Biochemist: What surface does this 69-residue minibinder cover on its target, a DUF6884 domain-containing protein from Pontibacter?

The target sequence, possibly a single domain, is: MAIVYLISCVSVKKASKAAAADLYISSWFKKARAYTEKRADAWFILSAQYGLVRPDALIEPYEKTLNAMRKKERLEWADNVMKSILSNTTVGDHVVFLAGARYREFLAGRLSQLGYTVEAPLANMGIGEQLSWLGENKK

The starting binder is: DEDEDDEEAALREILQEIIMMLVSLAENTKDKEKKKMVKRHVKRADKLQKEGNLKELIKEIIKIFKILQ

Modelled complex:
Amino acid sequence: MAIVYLISCVSVKKASKAAAADLYISSWFKKARAYTEKRADAWFILSAQYGLVRPDALIEPYEKTLNAMRKKERLEWADNVMKSILSNTTVGDHVVFLAGARYREFLAGRLSQLGYTVEAPLANMGIGEQLSWLGENKK
Amino acid sequence: DEDEDDEEAALREILQEIIMMLVSLAENTKDKEKKKMVKRHVKRADKLQKEGNLKELIKEIIKIFKILQ
């Protein structure tokens, strides 16, 4: 059983190509990355443009966000991302979402039905609460 | 209407994005009083978001923006 983190961030990005883990420059993302790197066996970025992205993949900055997509588009995105998750994990792995509701909505339930254990510790938290939660276990 | 409910849900997520951006900007300021004020308003915003009070949440976000001008 592996522990896999899925992070999404819709905030400010660098102006040019970078490794996905370095593209997002918000304090939220930096805290989420730091929290994840201490705990995960593997982690990925959920990108509205590129789908499931390895942290070391070189990608261009983009403006797309699931928060602006209609349901049909979000379902199509989720279908493609599910294929990538299944290719990069094993059924029975533990998946942790550090991601907004739109990014989780068509992934979390499907993963649970397939036999993954799934958690979203930031669900129902405002940003201030999320930042506090991500900072509590820094070491 | 599904489209209207979906649009409201999108608005809730976009407002969270805006707060995330404003907090990140506040981290870049060296003004300790501004950082303290922003934290206070973000705590209020967290409560308003849980209450579903979008109108007051928007007002709170505007206050944060004015502090950081």

Structural biologist: It covers a patch of loops and helices. The binder's first helix runs from target Arg74 and Arg102, past Asn67 and Val10, to Trp28 and Ile127. Its second helix meets target Gly126 through Glu129. Every structure and effect we discuss comes from computational prediction, with nothing measured.

Biochemist: Binder Lys50, in the second helix, forms a salt bridge with target Glu129. Does K50R make this a better binder?

Structural biologist: No, it's predicted to be about the same. Arginine keeps the salt bridge, so either positive side chain seems to serve. The starting design remains the running best.

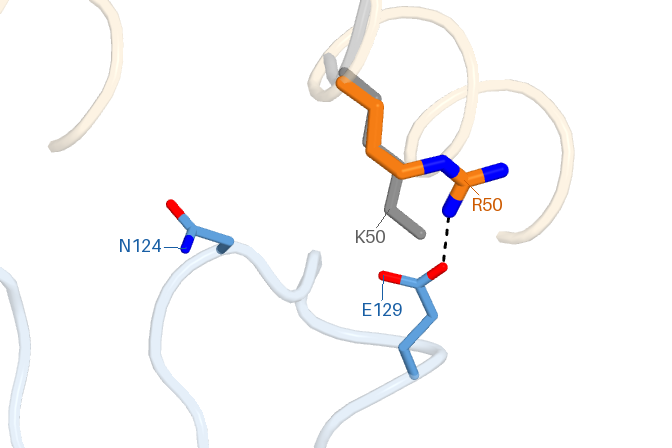
K50R is shown near target Asn124 and Glu129, with the old side chain gray, the new one orange and target residues blue. In every panel, a dashed line is a polar contact in that particular model; the description keeps to bonds found in a majority of the models.

Biochemist: Binder Glu17 rests against target Val10 and hydrogen-bonds to Thr65 and Asn67, while binder Asp46 hydrogen-bonds to the target backbone from Ile127 to Glu129. What happens to affinity with E17D/D46Q?

Structural biologist: Predicted affinity falls sharply, and the binder can't be placed reliably. Shortening residue 17 may put its partners out of reach, and glutamine may fit that backbone poorly, but either mutation could be responsible.

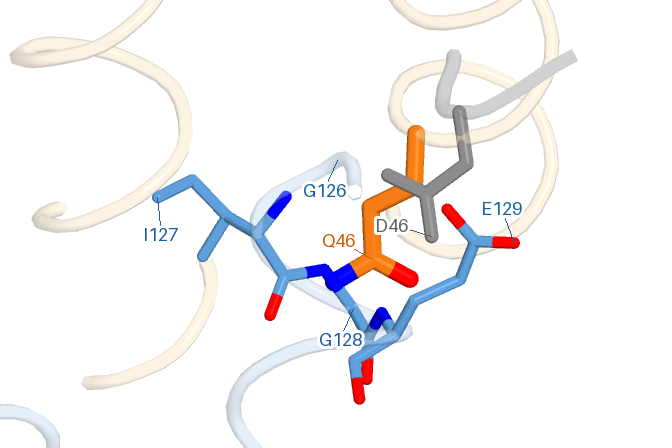
D46Q is overlaid on the earlier design's pose, beside target Gly126, Ile127, Gly128 and Glu129.

Biochemist: Val23, in the binder's first helix, just grazes target Ser27 and Leu131. Tell me whether V23T raises binding.

Structural biologist: It doesn't; computed binding is flat. Threonine sits against Leu131, and its similarity to valine in size and branching probably explains the tolerance.

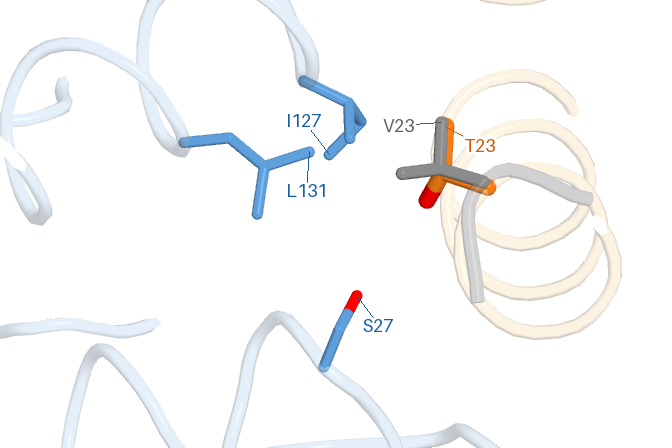
V23T is shown with target Ser27, Ile127 and Leu131.

Biochemist: Binder Met20 lies against target Ser11, Trp28 and Ile127. Would you expect the M20S variant to bind less well than the running best?

Structural biologist: No, comparable binding is expected. Serine keeps only the Ile127 contact, but binder Met21 now reaches target Val12, which may compensate.

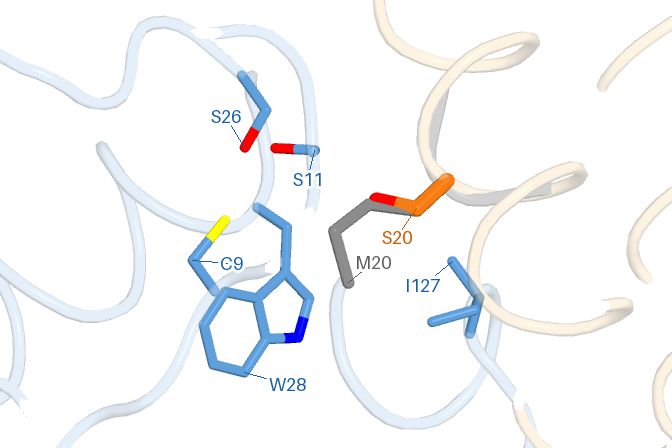
M20S is shown among target Ser11, Trp28 and Ile127.

Biochemist: Gln16, in the binder's first helix, also touches target Ile127. Could Q16I weaken the interaction?

Structural biologist: Yes, it's predicted to. Isoleucine still meets Ile127, but binder Asp46 loses its packing against target Gly128 and Glu129. A branched side chain here may disturb how the second helix sits.

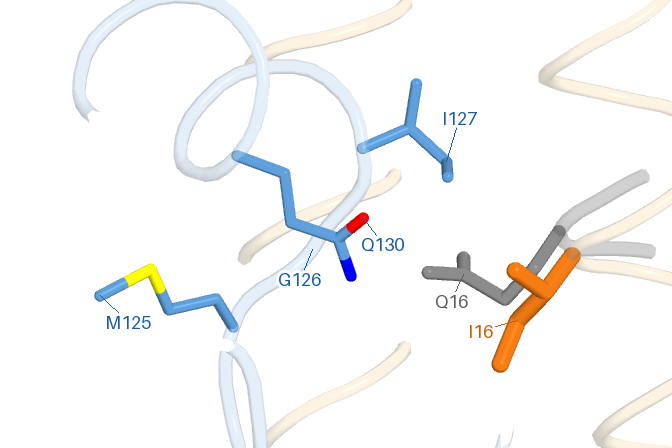
Q16I is shown beside target Met125, Gly126, Ile127 and Gln130.

Biochemist: One turn earlier, binder Glu13 leans on target Asn67. Does E13R improve the binder?

Structural biologist: No, it's predicted to be far worse. The arginine lies against target Arg102, and binder Asp6 loses its salt bridges to target Arg74 and Arg102, along with a backbone hydrogen bond. Repulsion between positive charges plausibly unsettles that end of the helix.

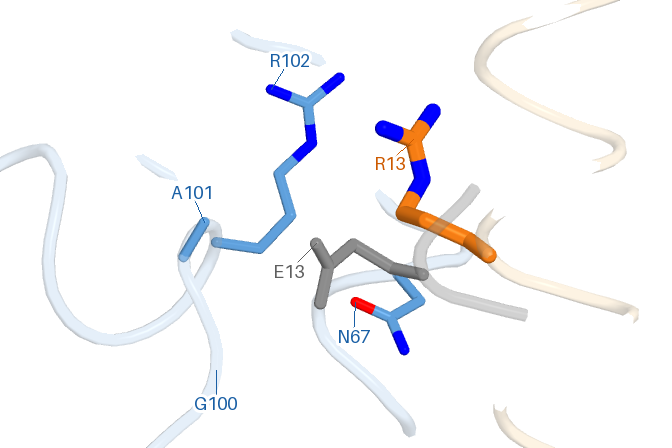
E13R is shown with target Asn67, Ala101 and Arg102.

Biochemist: Back at binder Gln16, against target Ile127, what happens to affinity with Q16R?

Structural biologist: Modelled affinity falls. Arginine keeps the Ile127 contact, so the contacts don't explain the loss, though a long, charged side chain may suit that hydrophobic neighbour poorly.

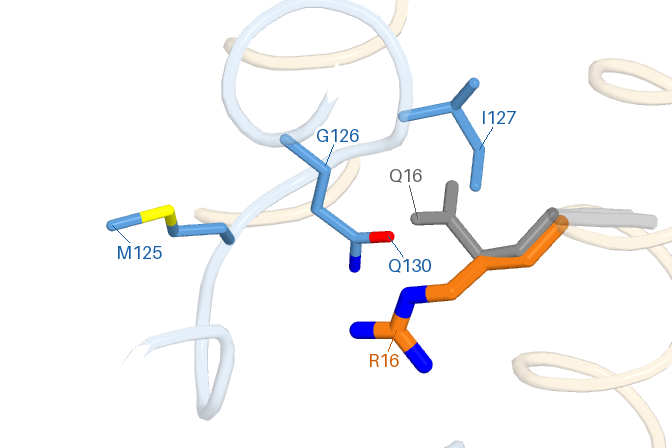
Q16R is shown beside target Met125, Gly126, Ile127 and Gln130.

Biochemist: Binder Glu13 touches target Asn67, and binder Met20 touches target Ser11, Trp28 and Ile127. Say whether E13I/M20W raises binding.

Structural biologist: It doesn't; it greatly lowers predicted binding. Isoleucine meets target Asn67 and Arg102, tryptophan keeps Trp28 and Ile127, and the binder shifts. Its Asp6 lets go of both target arginines, while its Asp5 pairs with target Arg74 and its Glu27 hydrogen-bonds to the backbone of target Ser27. The lost charge, the added bulk or both could be at fault.

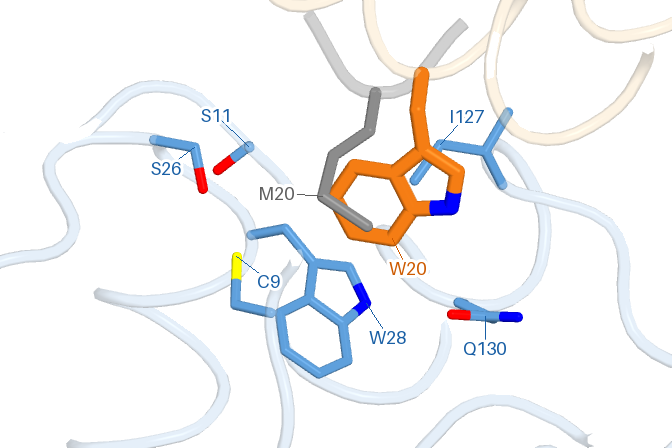
M20W is shown among target Ser11, Trp28 and Ile127.

Biochemist: E13W/M21L replaces binder Glu13, next to target Asn67, and binder Met21, which has no consistent partner. Would you anticipate weaker binding than the running best?

Structural biologist: Yes, much weaker binding is predicted. Tryptophan contacts target Val10 and Asn67, leucine reaches target Val12, and binder Asp46 stops packing against target Glu129. The added hydrophobic contact may not repay losing the glutamate, although the two mutations aren't separated.

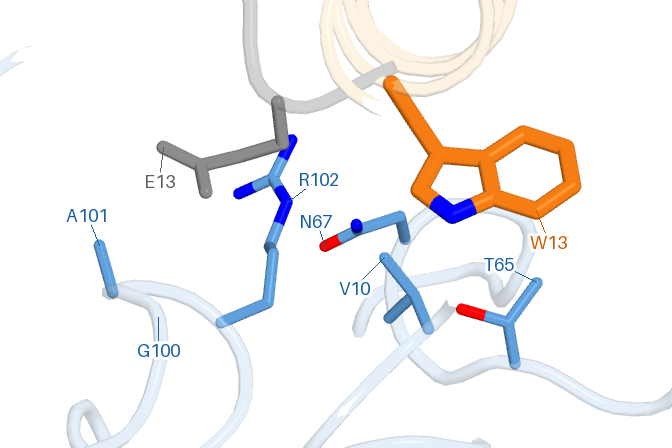
E13W is shown with target Val10, Thr65, Asn67 and Arg102.

Biochemist: Binder Val23 makes only glancing contact with target Ser27 and Leu131. Could V23K weaken the interaction?

Structural biologist: Yes, severely, according to the prediction. No dependable bound arrangement emerges, so the new contacts are unknown. Since threonine is tolerated, lysine's length or charge beside Leu131 is the likely problem.

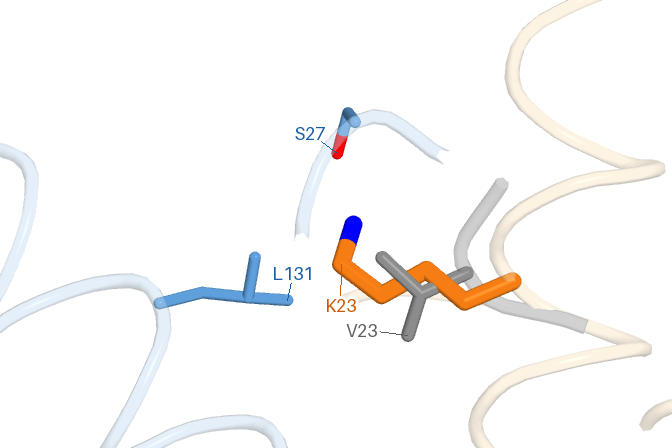
V23K is shown near target Ser27 and Leu131.

Biochemist: Binder Glu13 contacts target Asn67, and Val42, in the binder's second helix, brushes target Gly128. Does E13K/V42K make a better binder?

Structural biologist: No, a far worse one is predicted, with no trustworthy placement on the target. Lysine at 13 might repel target Arg102, as arginine seems to, but V42K could contribute too.

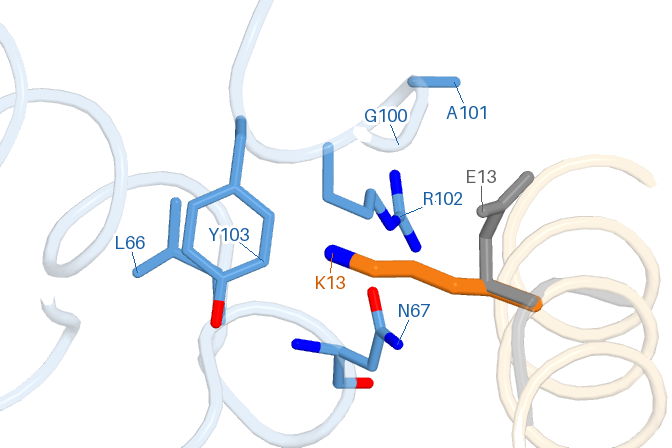
E13K is overlaid on the earlier design's pose, near target Asn67, Arg102 and Tyr103.

Biochemist: What happens to affinity when Q16A replaces the binder glutamine that rests on target Ile127?

Structural biologist: Predicted affinity rises, and this variant becomes the running best. Alanine still touches Ile127. Binder Gln49 now meets target Gly126 and hydrogen-bonds to the Ile127 backbone, and binder Lys50 packs against target Glu129, although binder Glu17 loses its hydrogen bond to target Asn67. A small residue probably lets the second helix settle in, which fits the losses with isoleucine and arginine.

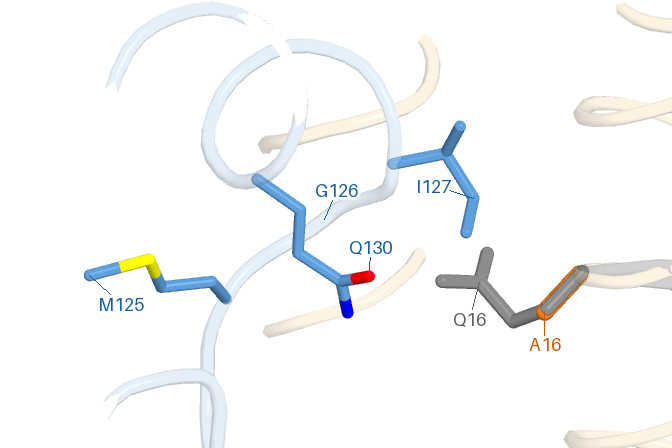
Q16A is shown beside target Met125, Gly126, Ile127 and Gln130.

Biochemist: With Q16A carried forward, binder Glu13 touches target Asn67, Ala101 and Arg102, and binder Asp6 pairs with target Arg74 and Arg102. Tell me whether D6E/E13D raises binding.

Structural biologist: It doesn't; computed binding drops steeply. Binder Glu6 keeps the salt bridges but loses the backbone hydrogen bond with Arg102, while binder Asp13 touches Asn67 and pairs with Arg102. The first helix gains contacts with target Thr65, Asn67 and Ser27, but binder Gln49 loses its new ones and Asp46 no longer packs against target Glu129. The charges are unchanged, so side-chain length seems to matter at one or both positions.

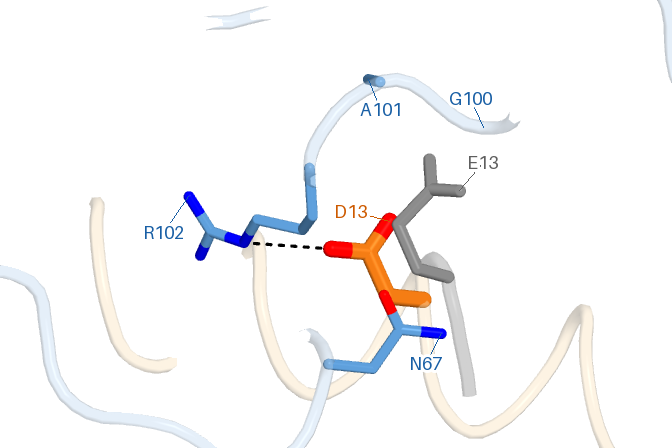
E13D is shown with target Asn67, Ala101 and Arg102.

Biochemist: E13I alone replaces that same glutamate against target Asn67, Ala101 and Arg102. Would you expect it to bind less well than the running best?

Structural biologist: Yes, far weaker binding is expected. Isoleucine still meets Asn67 and Arg102, but binder Asp6 loses its hold on the target arginines. Binder Asp5 takes over the salt bridges and Glu27 reaches target Ser27, apparently without making up the difference. This suggests the glutamate helps position the helix beside Arg102.

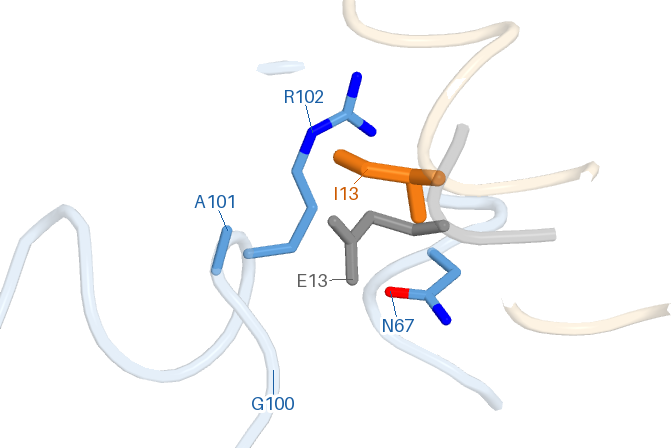
E13I is shown with target Asn67, Ala101 and Arg102.

Biochemist: Binder Ile14 only skims target Asn67. Could I14Y weaken the interaction?

Structural biologist: Yes, it's predicted to weaken it greatly. Tyrosine makes the same marginal contact, so the contacts leave this loss unexplained.

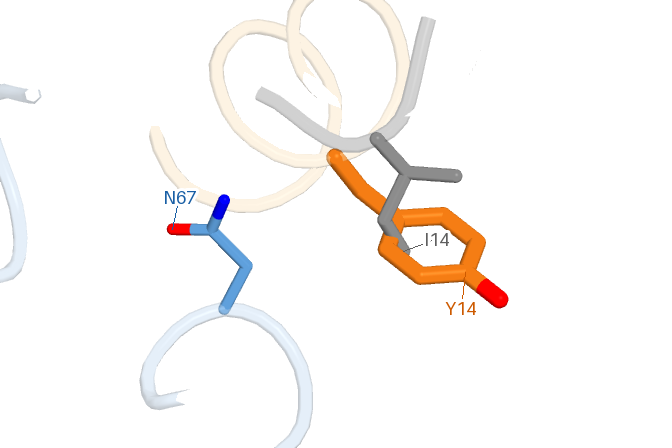
I14Y is shown near target Asn67.

Biochemist: Binder Ser24 touches target Ser26 and hydrogen-bonds to the side chain and backbone of Ser27. Binder Lys50 touches target Asn124 and pairs with Glu129. What happens to affinity with S24D/K50R?

Structural biologist: Modelled affinity rises, and both mutations join the running best. Aspartate lies against both serines and keeps the hydrogen bond to the Ser27 backbone, while arginine keeps Glu129 and leaves Asn124. A carboxylate is a good acceptor for a backbone amide, and K50R alone makes little difference to the starting design, which hints at S24D. But the background differs, and no variant isolates S24D.

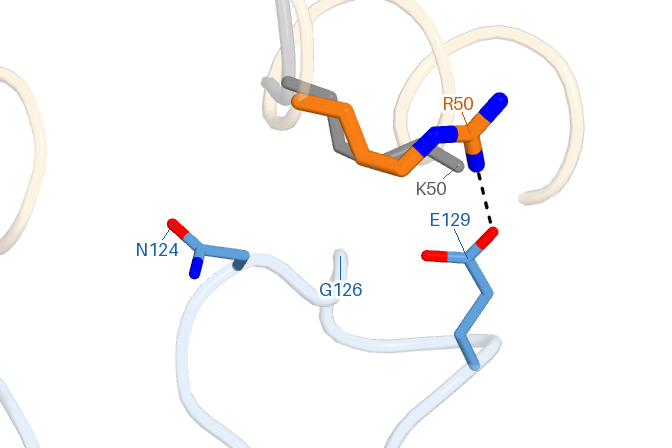
K50R is shown beside target Asn124, Gly126 and Glu129.

Biochemist: Which design is best overall?

Structural biologist: The one carrying Q16A/S24D/K50R. It's predicted to bind far better than the start, and its interface is modelled with confidence.

Its sequence is: DEDEDDEEAALREILAEIIMMLVDLAENTKDKEKKKMVKRHVKRADKLQREGNLKELIKEIIKIFKILQ

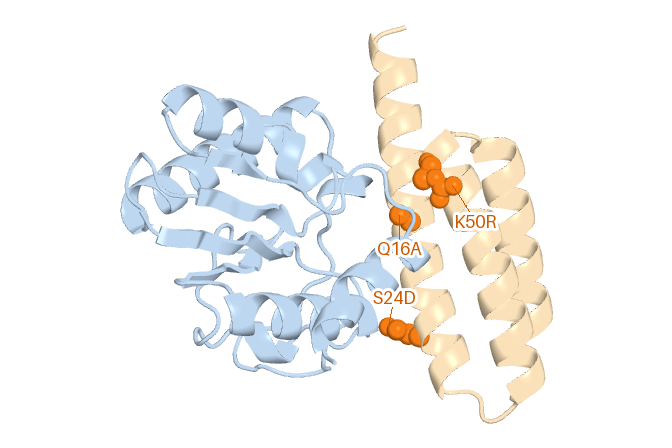
The whole final complex has the target in pale blue and the binder in pale orange, with the Q16A/S24D/K50R side chains as orange spheres.

Biochemist: So what does this target want from a binder?

Structural biologist: The predictions favor acidic residues facing target Arg74 and Arg102, supplied by binder Asp6 and Glu13. Every variant replacing that glutamate fares far worse. Further along, binder Glu17 hydrogen-bonds to target Ser11 and Asn67, and binder Asp24 to the backbone of target Ser27.

Binder Ala16, Ile19 and Met20 surround target Ile127. Position 16 does best small, while position 20 tolerates serine. Against target Leu131, binder position 23 accepts valine or threonine. On the second helix, Asp46 and Gln49 hydrogen-bond to the target backbone around Ile127, and a positive residue at 50 pairs with target Glu129.

The predictions disfavor positive or hydrophobic residues at binder position 13, large ones at 16, tyrosine at 14 and lysine at 23. They also call for caution with seemingly mild swaps among the acidic residues, since both E17D/D46Q and D6E/E13D bring large predicted losses.